Interviewer: What is the target?

Designer: A bacterial toxin of the BrnT family, possibly just one domain of the protein. The binder is a helical minibinder of 64 residues. Every structure and outcome here is computed, so what I say about binding is prediction and never measurement.

Interviewer: The target sequence is: MNFDWDESKNSINRDKHGVSFEDAQEAFFDPHRLIRADTLHSNTEPRFFCYGMVADRVLTVRFNLHDGSIRIFGAAWWWKGAWEYENR

The starting binder is: QYSKAELDPMFEKLDSVFEQKAAEGKTLKQIIKAMEKAVGSKEVVAKFLRLMKPEPAYQKLAAQ

Where is the site?

Designer: Mostly near the target's C-terminus, where loop residues Trp77 and Trp78 lead into a helix bearing Trp79, Lys80, Ala82, Trp83, Glu84 and Glu86, followed by Asn87. Arg57 lies on a nearby strand. The binder faces this with its first and third helices and the loop after the third. Each variant is compared with the baseline, the best design so far.

Interviewer: What does p.Pro54Ala do in the binder's third helix?

Designer: It is predicted to be neutral. Proline rests against the target's Arg57 and Trp77, while alanine reaches only Arg57. Losing the tryptophan contact seems to cost little, and the starting design remains the baseline.

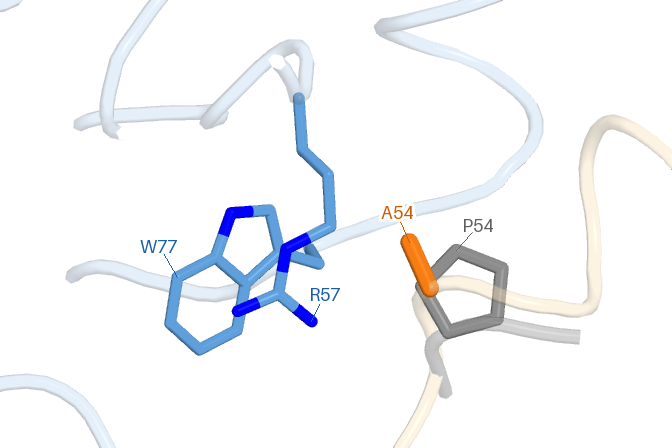
The binder's p.Pro54Ala beside target Arg57 and Trp77, with the old side chain gray, the new one orange and target residues blue. In every panel, a dashed line is a polar contact in that particular model; the text follows the consensus of the predictions, so the two can differ.

Interviewer: And p.Lys4Glu, in the first helix?

Designer: That is predicted to be strongly deleterious. Lys4 lies against the target's Trp83 and Asn87 and forms a salt bridge with its Glu84. With glutamate, the binder has no reliable placement. Reversing the charge probably turns attraction to Glu84 into repulsion.

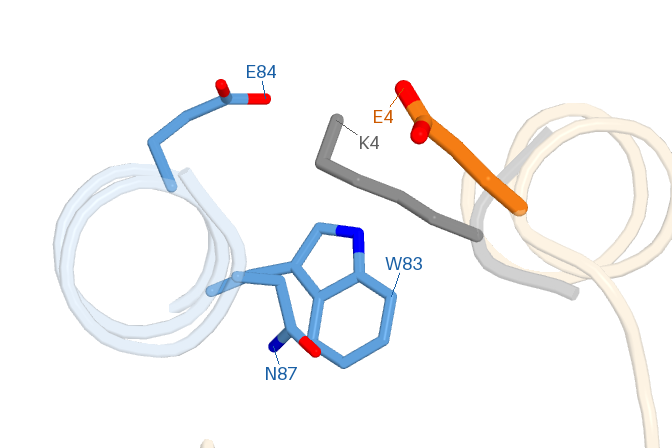
The p.Lys4Glu variant overlaid on the earlier pose, near target Trp83, Glu84 and Asn87.

Interviewer: What about p.Phe11Lys + p.Phe48Tyr?

Designer: The pair is predicted to be highly deleterious. Phe11, in the first helix, touches the target's Trp79 and Trp83, and Phe48, in the third, meets Trp79. The variant gives no trustworthy pose. Adding a charge and a hydroxyl may spoil this nonpolar patch, though I cannot apportion the blame.

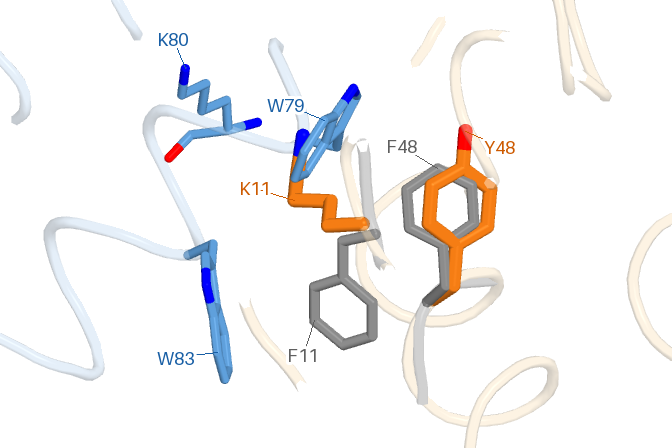
The p.Phe11Lys + p.Phe48Tyr variant on the earlier pose, with target Trp79, Lys80 and Trp83.

Interviewer: How does p.Lys26Ala + p.Leu51Phe fare?

Designer: It is predicted to be beneficial, and becomes the baseline. Binder position 26 is in a loop and makes no consistent target contact as either residue. In the third helix, Phe51 keeps leucine's contacts with the target's Trp79, Ala82 and Trp83 and adds Glu86, while the binder's Lys47 now reaches Trp83. The larger ring plausibly covers this surface better, but the two mutations arrive together, so neither has sole credit.

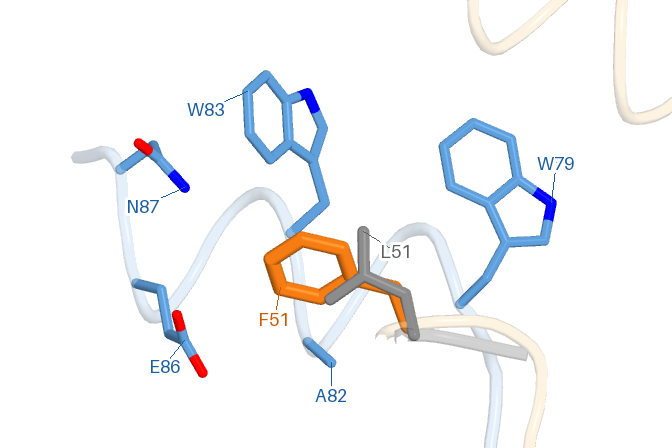
The p.Leu51Phe mutation among target Trp79, Ala82, Trp83, Glu86 and Asn87.

Interviewer: What happens with p.Asp8Ser + p.Phe48Met?

Designer: Together they are predicted to be deleterious. In the first helix, serine keeps aspartate's hydrogen bond to the target's Trp83 and removes a negative charge near its Glu84. Met48 still touches Trp79, and the binder's Lys4 gains a hydrogen bond to the Asn87 backbone. However, binder Lys47 loses Trp83 and binder Glu55 loses Trp78. Those losses may matter, but the local contacts offer no clear explanation.

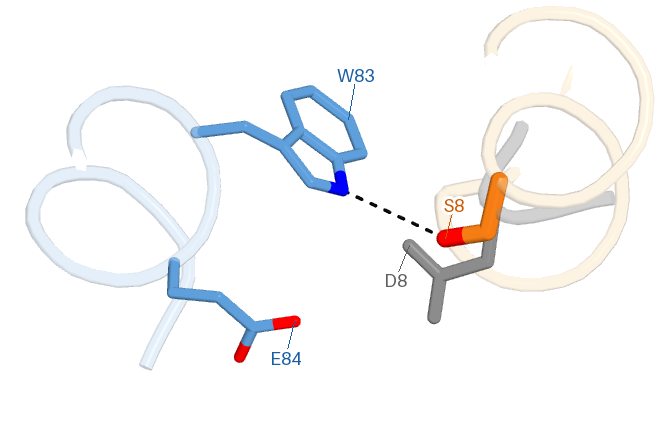
The p.Asp8Ser mutation next to target Trp83 and Glu84.

Interviewer: And p.Pro54Ala on the baseline that carries Phe51?

Designer: Here it is predicted to be beneficial, and is carried forward. In this background proline only grazes the target's Arg57 and Trp77, whereas Ala54 hydrogen-bonds to Arg57 through its backbone. Removing the rigid ring may let the helix end settle. The same mutation was neutral earlier, so its value appears to depend on context.

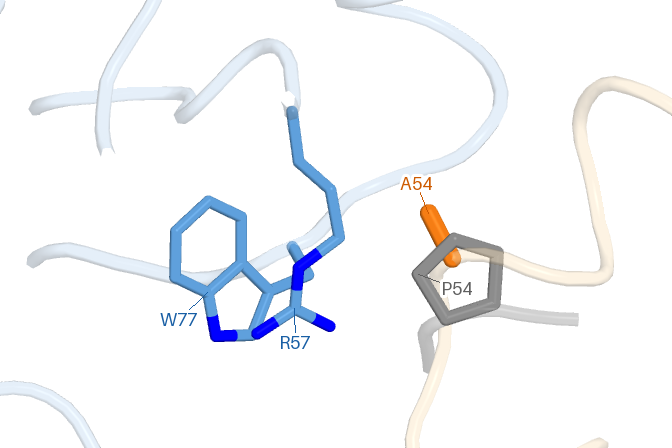
The p.Pro54Ala mutation with target Arg57 and Trp77.

Interviewer: What comes of p.Glu12Phe + p.Pro56Tyr?

Designer: This variant is predicted to be deleterious. Glu12, in the first helix, touches the target's Trp79 and forms a salt bridge with its Lys80. Phenylalanine contacts both but cannot pair charges. In the fourth helix, Pro56 sits against the target's Trp77, while tyrosine lies instead against its Lys16, His17 and Gly18. The new contacts apparently fail to repay the lost ones.

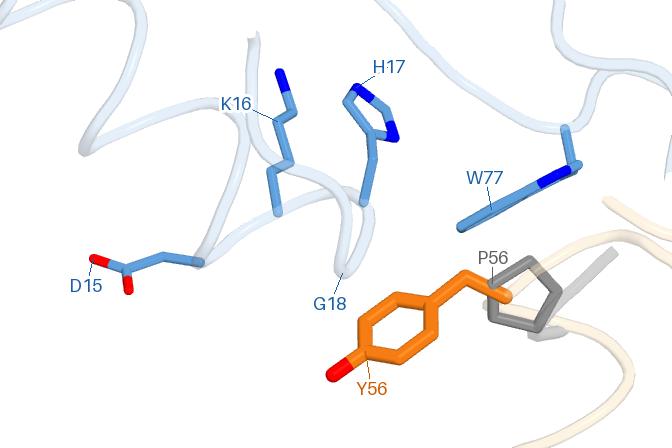
The p.Pro56Tyr mutation near target Lys16, His17, Gly18 and Trp77.

Interviewer: What about p.Phe11Ile alone?

Designer: It is predicted to be severely deleterious. The ring's contacts with the target's Trp79 and Trp83 give way to a complex with no dependable arrangement. Isoleucine is also nonpolar, so I infer that this position needs phenylalanine's size and flat shape as well.

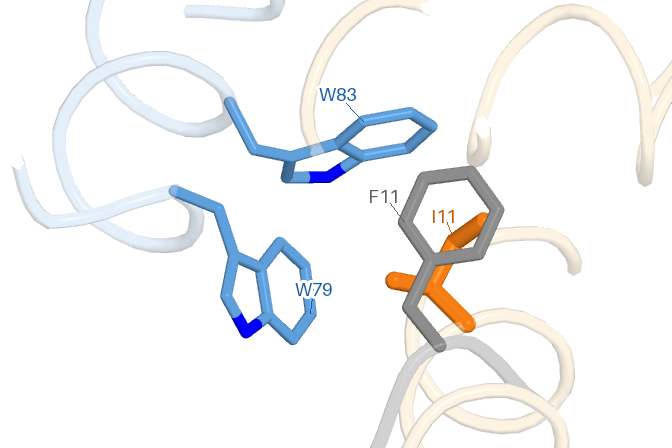
The p.Phe11Ile mutation by target Trp79 and Trp83.

Interviewer: And p.Glu55Leu, in the loop after the third helix?

Designer: A strongly deleterious effect is predicted. Glu55 lies along the target's Trp78 and Trp79 and hydrogen-bonds to the Trp79 backbone. Leucine touches Trp77 and Trp78 but loses Trp79. The spot may prefer an acidic group, which would suit the start of a target helix, where backbone amides are exposed.

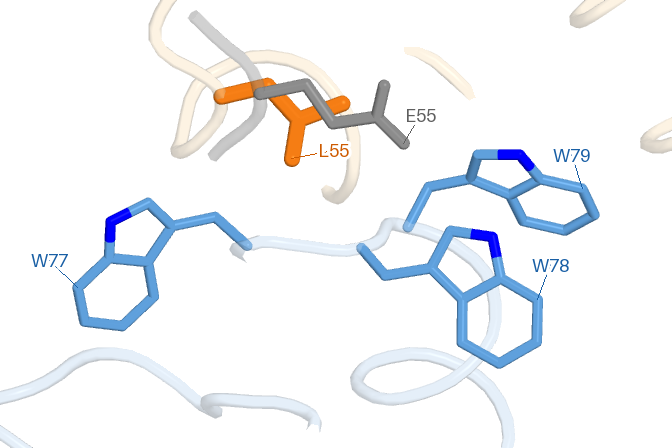
The p.Glu55Leu mutation alongside target Trp77, Trp78 and Trp79.

Interviewer: How does p.Lys4Ala + p.Phe51Leu turn out?

Designer: It is predicted to be strongly deleterious, and no convincing pose emerges. Alanine cannot make Lys4's salt bridge to the target's Glu84, and leucine offers Trp79 and Trp83 less surface than phenylalanine. The starting design docked with Leu51, so I suspect the missing lysine, though this pair cannot establish that.

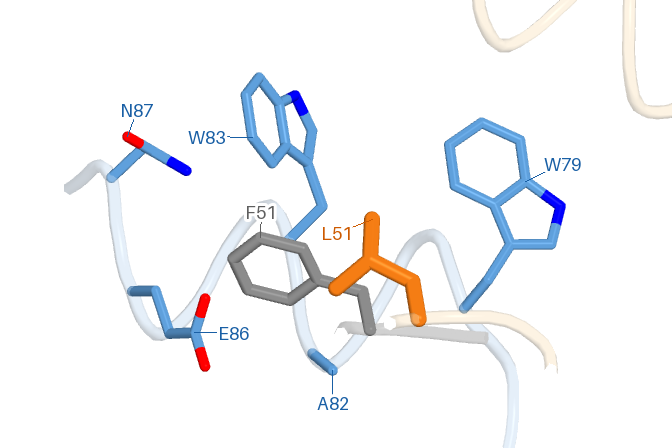
The p.Phe51Leu mutation with target Trp79, Ala82, Trp83, Glu86 and Asn87.

Interviewer: What does p.Phe51His do?

Designer: Histidine there is predicted to be highly deleterious. It still meets the target's Trp79 and Trp83, but loses Ala82 and Glu86. Since leucine was workable and this smaller, polar ring fares badly, the position probably values nonpolar bulk over aromaticity alone.

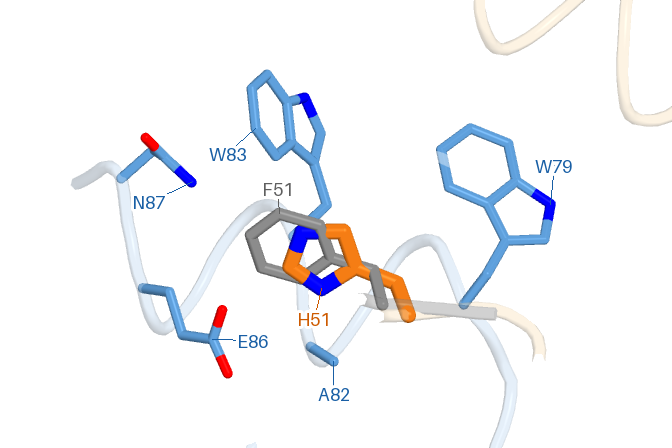
The p.Phe51His mutation facing target Trp79, Ala82, Trp83, Glu86 and Asn87.

Interviewer: And p.Asp8Glu + p.Met52Lys?

Designer: The combination is predicted to be beneficial, and becomes the baseline. Glu8 trades aspartate's hydrogen bond to the target's Trp83 for side-chain packing, and its extra length allows a salt bridge with Lys80, although it remains near the like-charged Glu84. In the third helix, Lys52 lies against Trp79 as methionine did. The binder's Leu7 and Lys47 both lose Trp83. The new salt bridge is a plausible source of the gain, but neither mutation is tested alone.

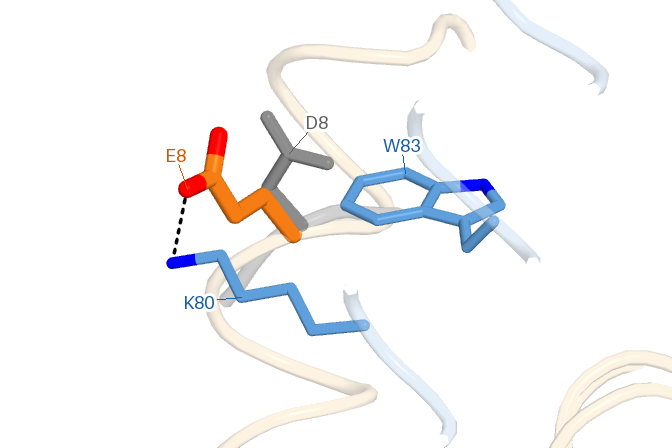
The p.Asp8Glu mutation beside target Lys80 and Trp83.

Interviewer: What about p.Glu55Asp?

Designer: That is predicted to be neutral, so Glu55 stays. Aspartate only brushes the target's Trp77 and Trp78 and loses the hydrogen bond to Trp79. Binder Lys52 also loses Trp79, while Ala54 gains packing against Arg57. Set beside the leucine result, this suggests the negative charge matters more than that particular hydrogen bond.

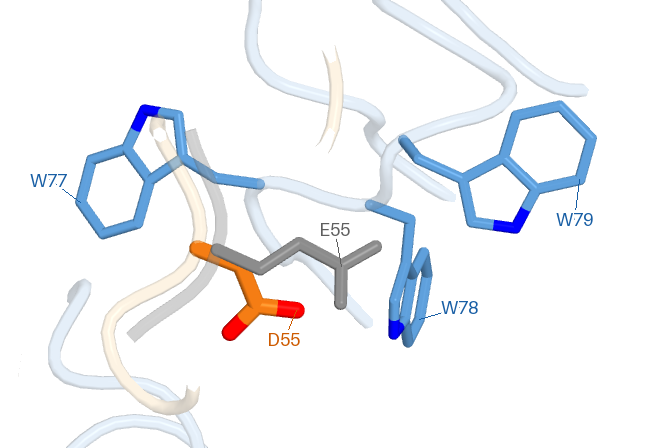
The p.Glu55Asp mutation near target Trp77, Trp78 and Trp79.

Interviewer: How about p.Phe11Tyr + p.Phe48Asp?

Designer: These are predicted to be severely deleterious together. Both phenylalanines touch the target's Trp79, Phe11 also meets Trp83, and without them the binder's placement is uncertain. A hydroxyl and a carboxylate would be costly to bury against tryptophans, though either mutation could be responsible.

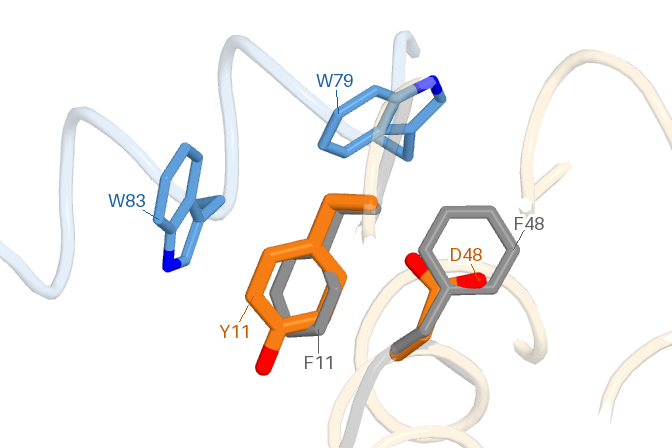
The p.Phe11Tyr + p.Phe48Asp variant superimposed on the earlier pose, with target Trp79 and Trp83.

Interviewer: And p.Lys52Thr?

Designer: It is predicted to be strongly deleterious. Threonine still touches the target's Trp79, but binder Glu8 loses its salt bridge to Lys80 and hydrogen-bonds to Trp83, which Leu7 also contacts again. Methionine and lysine are both long, unbranched and comfortable in helices, so a short, branched residue may shift the fit. The contacts only partly explain so large a drop.

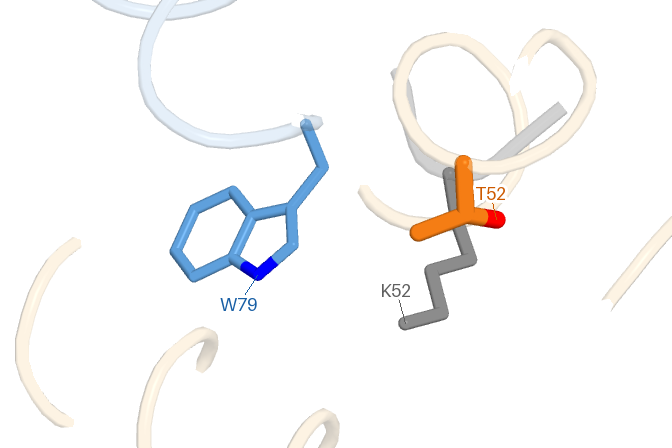
The p.Lys52Thr mutation against target Trp79.

Interviewer: What is the result of p.Lys4Tyr + p.Phe51Ile?

Designer: The prediction is highly deleterious, with no credible docked arrangement. Tyrosine removes the positive charge that pairs with the target's Glu84, and isoleucine replaces the ring spanning Trp79, Ala82, Trp83 and Glu86. Either loss could account for it.

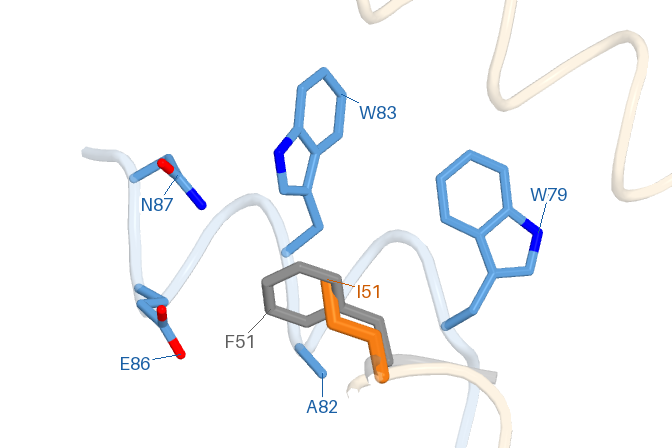
The p.Phe51Ile mutation, with the variant placed on the earlier pose, by target Trp79, Ala82, Trp83, Glu86 and Asn87.

Interviewer: And p.Phe48Ile + p.Glu55Met?

Designer: This pair is predicted to be strongly deleterious. Ile48 still touches the target's Trp79. Met55 keeps Trp78 and Trp79, but the hydrogen bond to Trp79 gives way to one between its own backbone and that of Trp77. Across the interface, binder Lys4 loses Glu84 and Asn87, and Glu8 loses its bridge to Lys80. New contacts from Leu7 to Trp83, and from Phe11 and Glu12 to Lys80, apparently do not compensate. This fits a preference for an acid at 55, although Ile48 may contribute.

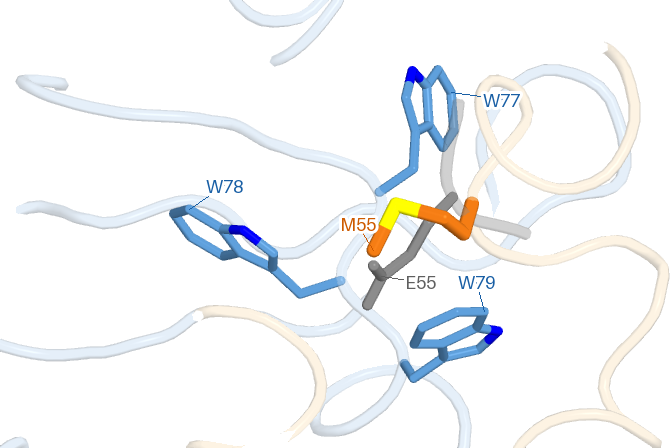
The p.Glu55Met mutation with target Trp77, Trp78 and Trp79.

Interviewer: Which design is best overall?

Designer: The one carrying p.Asp8Glu + p.Lys26Ala + p.Leu51Phe + p.Met52Lys + p.Pro54Ala. It is predicted to be far better than the start, and its interface is modelled with confidence.

Its sequence is: QYSKAELEPMFEKLDSVFEQKAAEGATLKQIIKAMEKAVGSKEVVAKFLRFKKAEPAYQKLAAQ

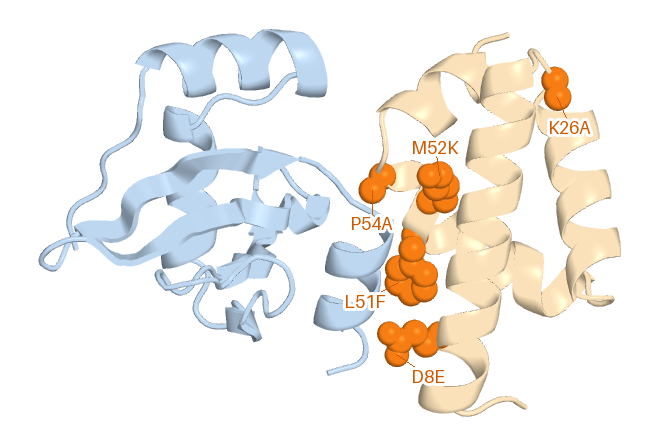
The whole final complex, with the target pale blue, the binder pale orange and side chains that differ from the start as orange spheres.

Interviewer: So what does this target want from a binder?

Designer: The predictions favor a nonpolar core over the target's Trp79 and Trp83, built from phenylalanines at binder positions 11, 48 and 51, although 48 is never changed alone. Around it they favor complementary charges: binder Lys4 with target Glu84, and binder Glu8 and Glu12 with target Lys80. Binder Arg50 also pairs with Glu86, and Asp15 hydrogen-bonds to Trp79, but neither is varied. They also favor a long, unbranched side chain at 52, an acid at 55, and alanine at 54 in the improved background. What they disfavor is removing or reversing the charge at 4, putting polar or smaller branched residues in the aromatic core, shortening 52 to threonine, and making 55 nonpolar.